The target is a Tox-ART-HYD1 domain-containing protein from Littorina saxatilis.

Target sequence: MACVEFYHYTDTFGKDAIVDSGYILEKPAGDRHAHYGPGTYGTSLAPSEGLRRIAINNWKSHWMSNINNGKMDWAIVVDIPFRFVMEYGADEGRDILVYDGRLYLDNYSYDVVRGPTY

Starting minibinder: MPTRQDIQTAGRALVFLRRAASPGARRRIEAIEDDLEARYETAPPPPRRISRSRLERHIAIHSGRATLREMLEYVLERFPELREDLRDVLP

Backbone model:
């Protein structure tokens, strides 16, 4: 089955909240960070891509402050069938994935992994 | 040649179309989804340049804001070989 590996990077608080609640919260329509519409945002970039690349991909000019604030400490990785995720950002040199709606972990195979340290 | 992005959009459109389809049309749509799955695995990456109107079309289909007719039109535009299989999917 063709799946997209969907990575959501977050801090320890966010990781605990996601695991306890069972979902990753979507960005609503009108959110200033929802450039590609409403939905749950992530990336296909696995930790092996490296701390700097992923942080720049996710936060652009604010990448260093987000690393320092722990936003790269954890990743939730979810295997999602290709038809429920869209790839955006290639026109900006970014890897942005959008899942339509709230991402309930029980619908998919998922794991919680440490984020990259380098 | 259709990109991974085109196949993702068509796959999403077919989910919506399948929900609206008769049982016979639904089976044909499921076969198309299997074909798209195979094509997805070898498809080229999303384009490095994309028009605003084309981007908005992807967003509208993926989010379900597009009508079923618009979704079908997209699929047949990008995958014209599917015209016969999808001939009766909408009234």
């Amino acid at each position: 089955m063709a799946c997209v590996e969907f990575y959501h990077y977050t801090d320890t608080f966010g990781k605990d909240a996601i695991v306890d609640s069972g979902y990753i919260l979507e960005k609503p329509a009108g959110d200033r960070h929802a450039h590609y519409g409403p939905g749950t945002y992530g990336t296909s970039l696995a930790p092996s891509e490296g701390l700097r690349r992923i942080a720049i991909n996710n936060w652009k000019s604010h990448w260093m402050s987000n690393i320092n604030n722990g936003k790269m400490d954890w990743a939730i990785v979810v295997d999602i069938p290709f038809r429920f995720v869209m790839e955006y950002g290639a026109d900006e040199g970014r890897d942005i994935l959008v899942y339509d709606g709230r991402l309930y972990l029980d619908n998919y195979s998922y794991d919680v992994v440490r984020g990259p340290t380098y | 040649m259709p990109t991974r992005q085109d196949i993702q959009t068509a796959g999403r459109a077919l989910v919506f179309l399948r929900r609206a389809a008769s049982p016979g049309a639904r089976r044909r749509i499921e076969a198309i989804e299997d074909d798209l799955e195979a094509r997805y695995e070898t498809a080229p990456p999303p384009p490095r340049r994309i028009s605003r109107s084309r981007l908005e079309r992807h967003i509208a289909i993926h989010s379900g804001r597009a009508t079923l007719r618009e979704m079908l039109e997209y699929v047949l535009e990008r995958f014209p070989e599917l015209r016969e299989d999808l001939r009766d999917v909408l009234p």

Every structure and binding outcome here is computed, not measured in an experiment.

The binder's Gln8 lies against the target's Phe82, Met86 and Glu87 and hydrogen-bonds to the backbone of Val85 and Glu87. Binder Glu41 touches target Ala2, and binder Ile50 touches target Asp91. If I introduce Gln8His, Glu41Val and Ile50Thr, does predicted binding go down?

Yes, it drops sharply, and no reliable complex emerges. A histidine ring may not reproduce glutamine's bonds to the target strand, though any of the three mutations could be responsible. The starting design remains the incumbent, the best so far.

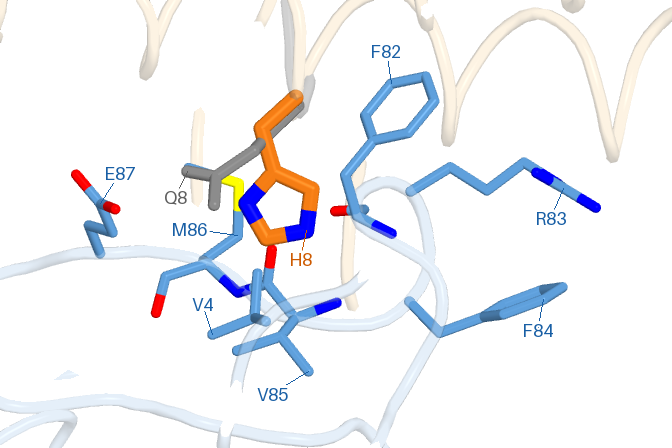
Gln8His overlaid on the incumbent's pose near target Phe82, Met86 and Glu87, with the old side chain gray, the new one orange and target residues blue. These views use one predicted model apiece and draw its polar contacts as dashes; the text counts only contacts that most of the models share.

Binder Glu33 has no lasting contact, while Leu55, in helix 3, rests on target Tyr36 and Tyr88. Is the Glu33Gln, Leu55Lys design worth pursuing?

No, it is predicted to bind far worse, with no dependable placement. A charged lysine probably suits those aromatic rings less well than leucine does.

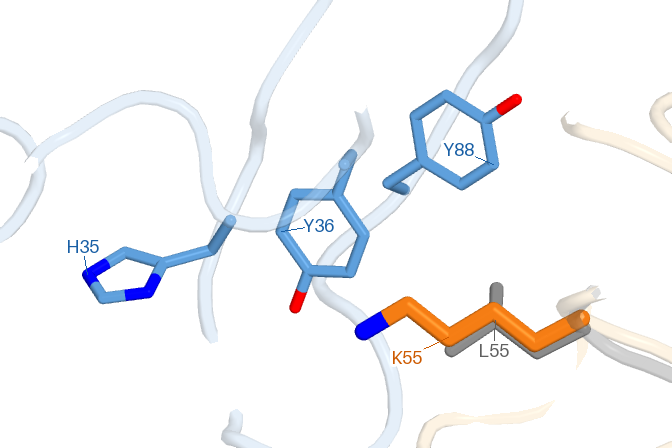
Leu55Lys overlaid on the incumbent's pose, with target Tyr36 and Tyr88.

Binder Glu41, in helix 2, touches target Ala2, and the loop residue Pro47 grazes target Ala90 and Asp91. Do Glu41Arg and Pro47Ser push predicted affinity up or down?

Up, and this design becomes the incumbent, carrying both mutations forward. Both new residues keep the same partners, so the contacts do not explain the gain.

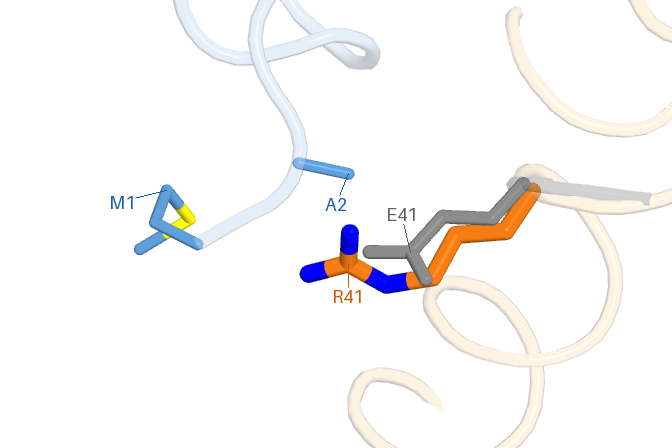
Glu41Arg beside target Met1 and Ala2.

Binder Gln5 touches target Met86 and hydrogen-bonds to the Glu87 backbone. In the binder's loop, Arg48 brushes target Ala90 and Asp91, and Ile50 meets Asp91. If I introduce Gln5His, Arg48Lys and Ile50Ala, does predicted binding fall?

Yes, steeply, and the binding mode becomes uncertain. Losing the glutamine's hydrogen bond or the isoleucine's bulk could each contribute.

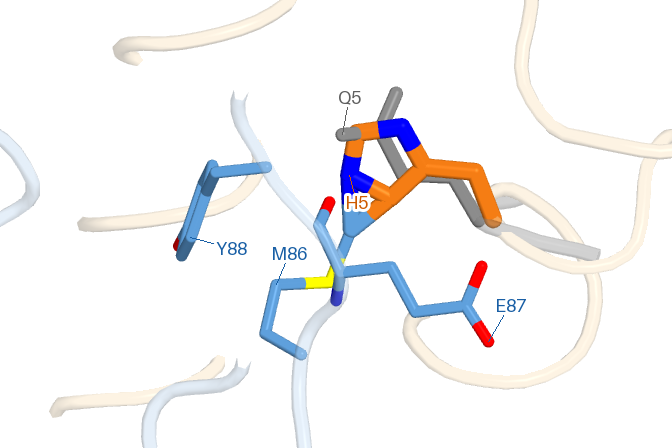
Gln5His with target Met86, Glu87 and Tyr88.

Binder Gln8 bonds to the target strand, while Glu37 touches target Met1, Ala2 and Phe82 and hydrogen-bonds to the backbone of the first two. Is Gln8Met with Glu37Ile worth pursuing?

No, predicted binding is much weaker, without a trustworthy pose. Neither hydrophobic side chain can replace those hydrogen bonds, which is a plausible cause.

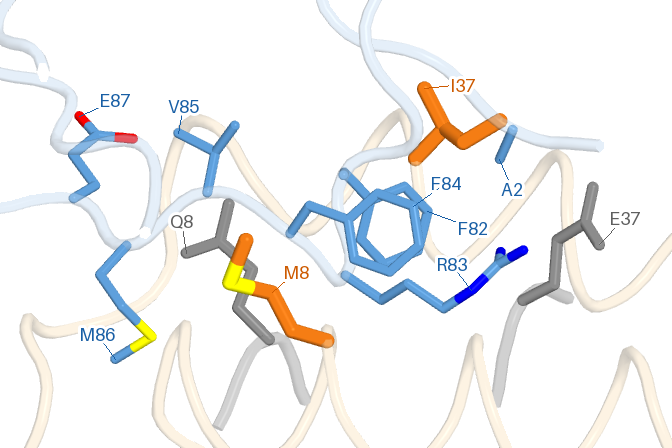
Gln8Met and Glu37Ile with target Ala2, Phe82, Val85 and Glu87.

Binder Gly11 grazes target Arg83, Glu37 holds the target's N-terminus, and Arg49 has no regular partner. Which way do Gly11Ser, Glu37Arg and Arg49Ser move predicted affinity?

Down, so the incumbent stays. Ser11 and Arg37 both touch target Phe82 and Ser49 remains free, but the bonds to Met1 and Ala2 disappear. Binder Arg48 settles on target Ala90 and Arg52 bonds to the His35 backbone, while binder Val15 and Arg18 part from target Arg83, and Ile50 from Asp91. Another positive charge near Arg83 may be unwelcome.

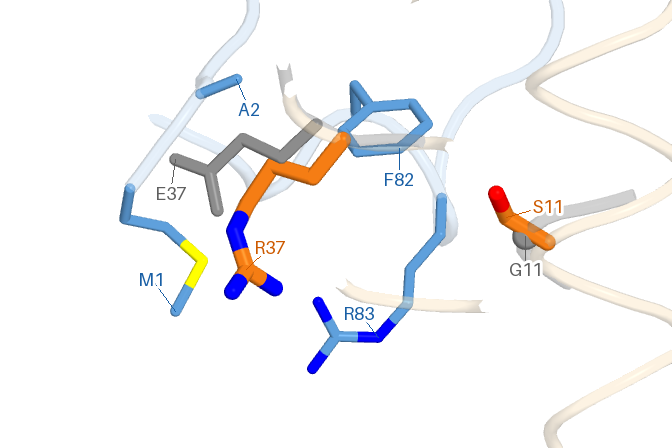
Glu37Arg and Gly11Ser with target Met1, Ala2, Phe82 and Arg83.

Binder Ser47 skims target Ala90 and Asp91, Ile50 leans on Asp91, and Arg52 just reaches His35. If I introduce Ser47Val, Ile50Val and Arg52Lys, does modelled binding go down?

Yes, by a wide margin. Val47 only brushes target Ala90, and Val50 and Lys52 lack stable contacts. Binder Arg48 gains a backbone-to-backbone hydrogen bond with target Asp91, but Gln8 loses its bond to target Glu87, Pro46 leaves Glu87, and His62 leaves Asp100. Changes around the loop seem to loosen distant parts of the interface.

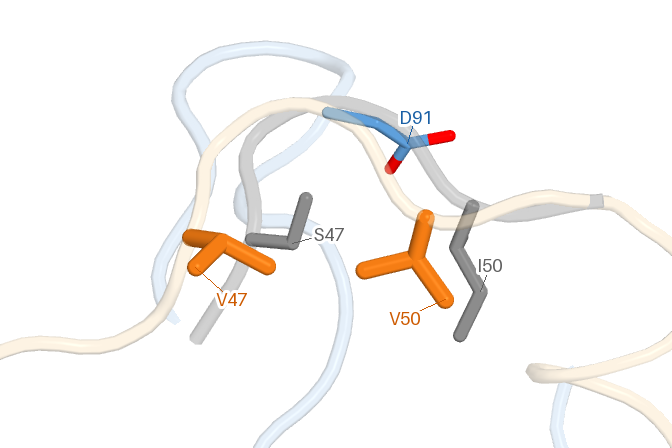
Ser47Val and Ile50Val near target Asp91.

Binder Arg12 lies on target Phe84 and forms a salt bridge with Asp100, and Glu37 bonds to target Met1 and Ala2. Is the Arg12Leu, Glu37Asn design worth pursuing?

No, it is expected to bind far worse, and its position is unresolved. Leucine cannot form the salt bridge, a likely cost, although position 37 also loses its charge.

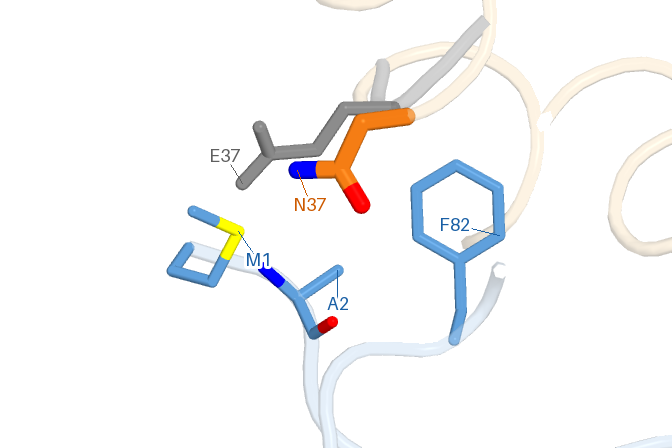
Glu37Asn overlaid on the incumbent's pose, with target Met1, Ala2 and Phe82.

Binder Gln8 fits against the target from Phe82 to Glu87, while Arg48 lightly touches Ala90 and Asp91. Do Gln8Trp and Arg48His push predicted affinity up or down?

Far down, with no convincing complex. Tryptophan is bulky and lacks the amide that probably anchors helix 1 to the target backbone.

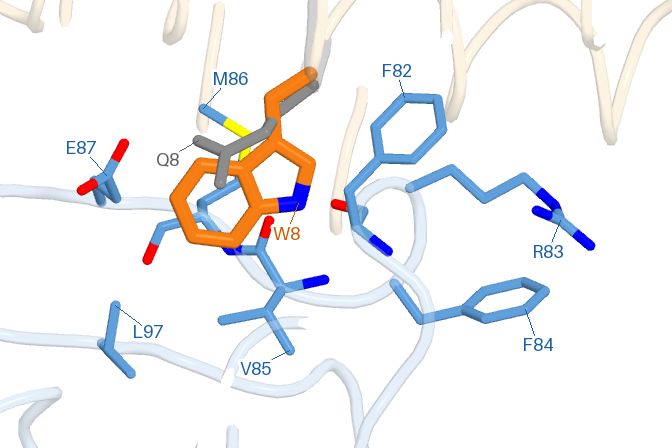
Gln8Trp overlaid on the incumbent's pose, with target Phe82, Val85, Met86 and Glu87.

Binder Arg41 touches target Ala2, Pro46 rests on Glu87, and Arg52 grazes His35. If I introduce Arg41Asp, Pro46Lys and Arg52Met, does predicted binding drop?

Yes, heavily, and the binder finds no clear position. Removing proline may relax the loop, and position 41 turns acidic again, but these effects cannot be separated.

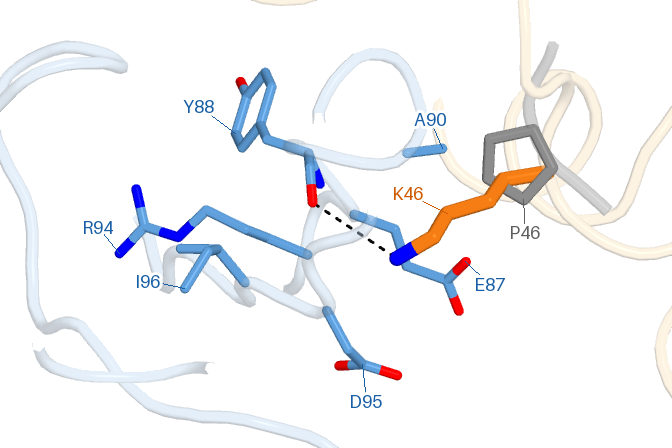
Pro46Lys with target Glu87, Tyr88 and Asp95.

Binder Arg4 forms a salt bridge with target Glu87, and Ile50 contacts target Asp91. Is Arg4Glu with Ile50Val worth pursuing?

No, computed binding is far poorer and the pose unreliable. Glutamate facing Glu87 would turn attraction into repulsion, though Ile50Val was also part of an earlier large decline.

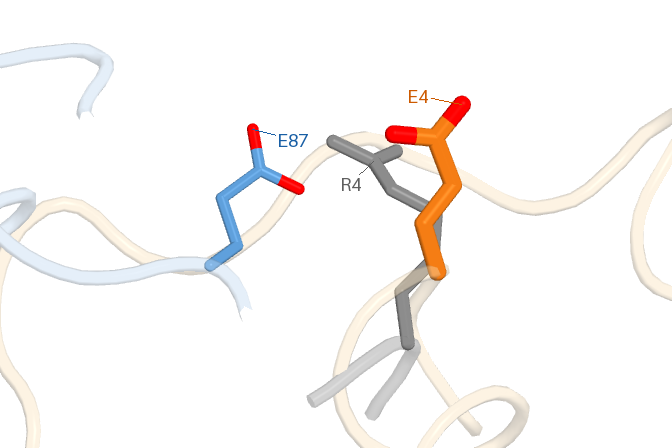
Arg4Glu beside target Glu87.

Binder Arg12 pairs with target Asp100, Glu37 bonds to Met1 and Ala2, and Leu55 covers Tyr36 and Tyr88. Where do Arg12Gln, Glu37Tyr and Leu55Gly take predicted affinity?

Well down, leaving the arrangement in doubt. All three helices lose an interacting side chain at once, and glycine may also destabilize helix 3.

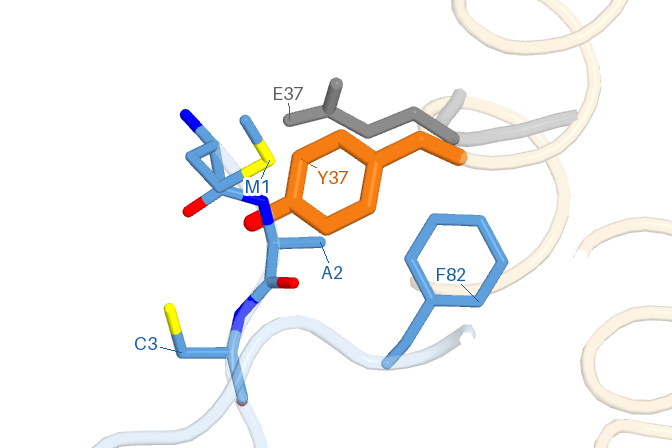
Glu37Tyr overlaid on the incumbent's pose, with target Met1, Ala2 and Phe82.

Binder Gln8 reaches the target backbone, Arg49 has no consistent contact, and Arg52 brushes target His35. If I introduce Gln8Asn, Arg49Asn and Arg52Pro, does predicted binding go down?

Yes, greatly, and no credible pose results. Asparagine keeps the amide but is one carbon shorter and may fall short of the strand. Proline could also disturb helix 3.

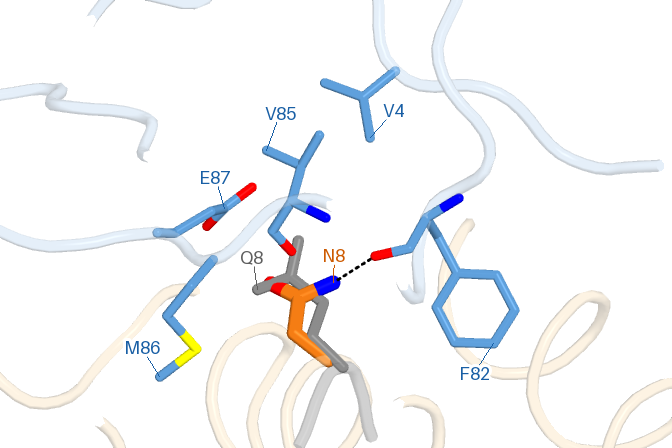
Gln8Asn with target Phe82, Val85, Met86 and Glu87.

Binder Ile7 touches target Phe82, Glu37 contacts Met1, Ala2 and Phe82, and His62 lies against Met86 and Asp100. Is the Ile7Leu, Glu37Asp, His62Phe design worth pursuing?

Yes, it is predicted to bind better and becomes the incumbent, with all three mutations kept. Leu7 only grazes target Phe82, and Asp37 trades the N-terminal contacts for a salt bridge with target Arg83. Phe62 spreads across target Phe84, Val85, Met86, Val98, Tyr99 and Asp100, and binder Gln8 now presses on Val85. The charge pair and the ring's fit to a largely hydrophobic patch are both plausible reasons, but neither is tested alone.

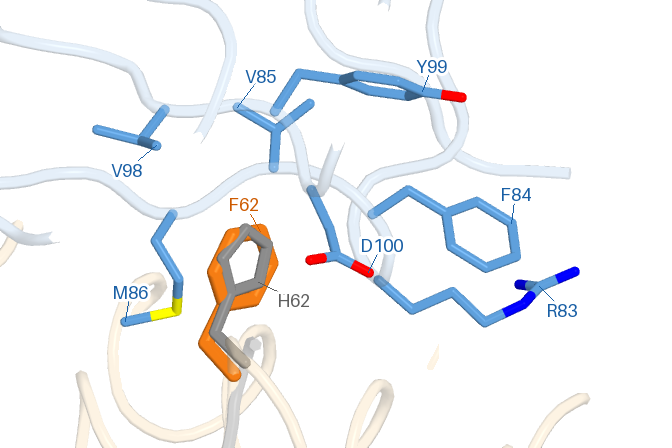
His62Phe with target Phe84, Val85, Met86, Val98, Tyr99 and Asp100.

Binder Gln8 still bonds to the target's Glu87 backbone, Arg48 skims Ala90 and Asp91, and Phe62 covers the patch around Met86. Do Gln8Trp, Arg48Asn and Phe62Gln push predicted affinity up or down?

Sharply down, with no secure placement. Polar glutamine probably serves that patch poorly, and tryptophan again removes the amide at position 8.

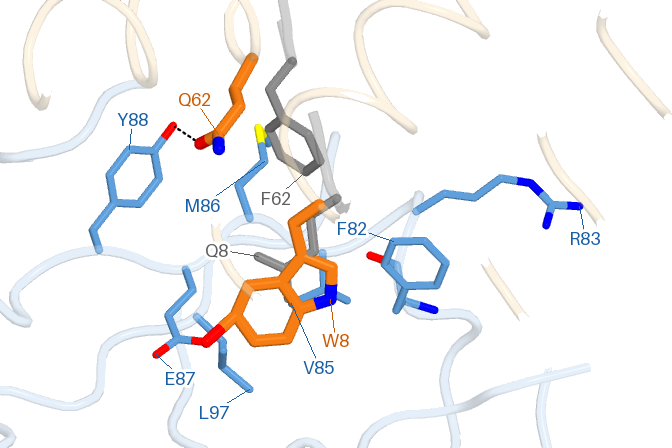
Gln8Trp and Phe62Gln with target Phe82, Val85, Met86 and Glu87.

Binder Gln8 holds the target strand, and Arg12, one helical turn along, pairs with target Asp100. If I introduce Gln8Leu and Arg12Gly, does predicted binding go down?

Yes, it falls a long way, and the complex cannot be placed reliably. Helix 1 loses the side chains for both a hydrogen bond and a salt bridge, which likely explains it.

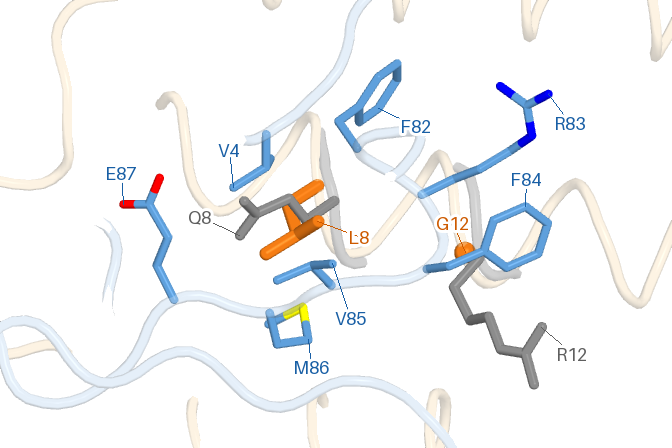
Gln8Leu and Arg12Gly overlaid on the incumbent's pose, with target Phe82, Phe84, Met86 and Glu87.

Which design comes out best overall?

It is the one carrying Ile7Leu, Glu37Asp, Glu41Arg, Pro47Ser and His62Phe. It is predicted to bind far better than the start, with a confidently modelled interface.

Final sequence: MPTRQDLQTAGRALVFLRRAASPGARRRIEAIEDDLDARYRTAPPPSRRISRSRLERHIAIFSGRATLREMLEYVLERFPELREDLRDVLP

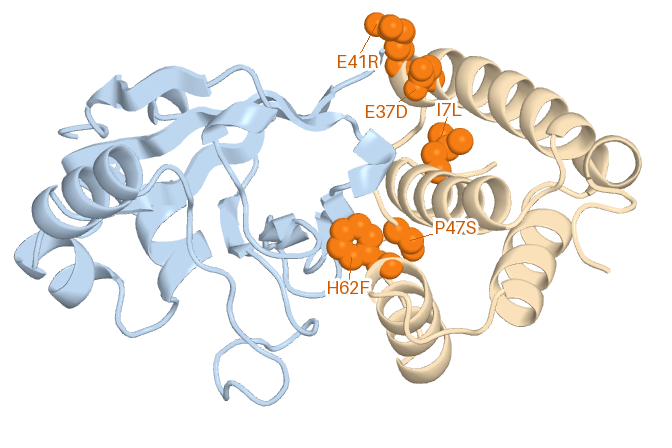
The final complex, with the target pale blue, the binder pale orange and the side chains that differ from the start as orange spheres.

What does this target want from a binder?

The predictions favor glutamines at binder positions 5 and 8, bonding to the target's Glu87 backbone, flanked by Arg4 and Arg12 pairing with target Glu87 and Asp100. They favor a short acid at 37 facing target Arg83, an aromatic ring at 62 on the patch around Met86, and hydrophobic side chains at 55 and 59 against Tyr36 and Tyr88. The best design also has Arg41 beside target Ala2, with Pro46 and Ile50 holding the loop against Glu87 and Asp91.

The predictions disfavor replacing Gln8, removing or reversing the charges at 4 and 12, shrinking Ile50, and giving up the hydrophobic side chains at 55 or 62. Since every design combines mutations, each single-position preference remains an inference.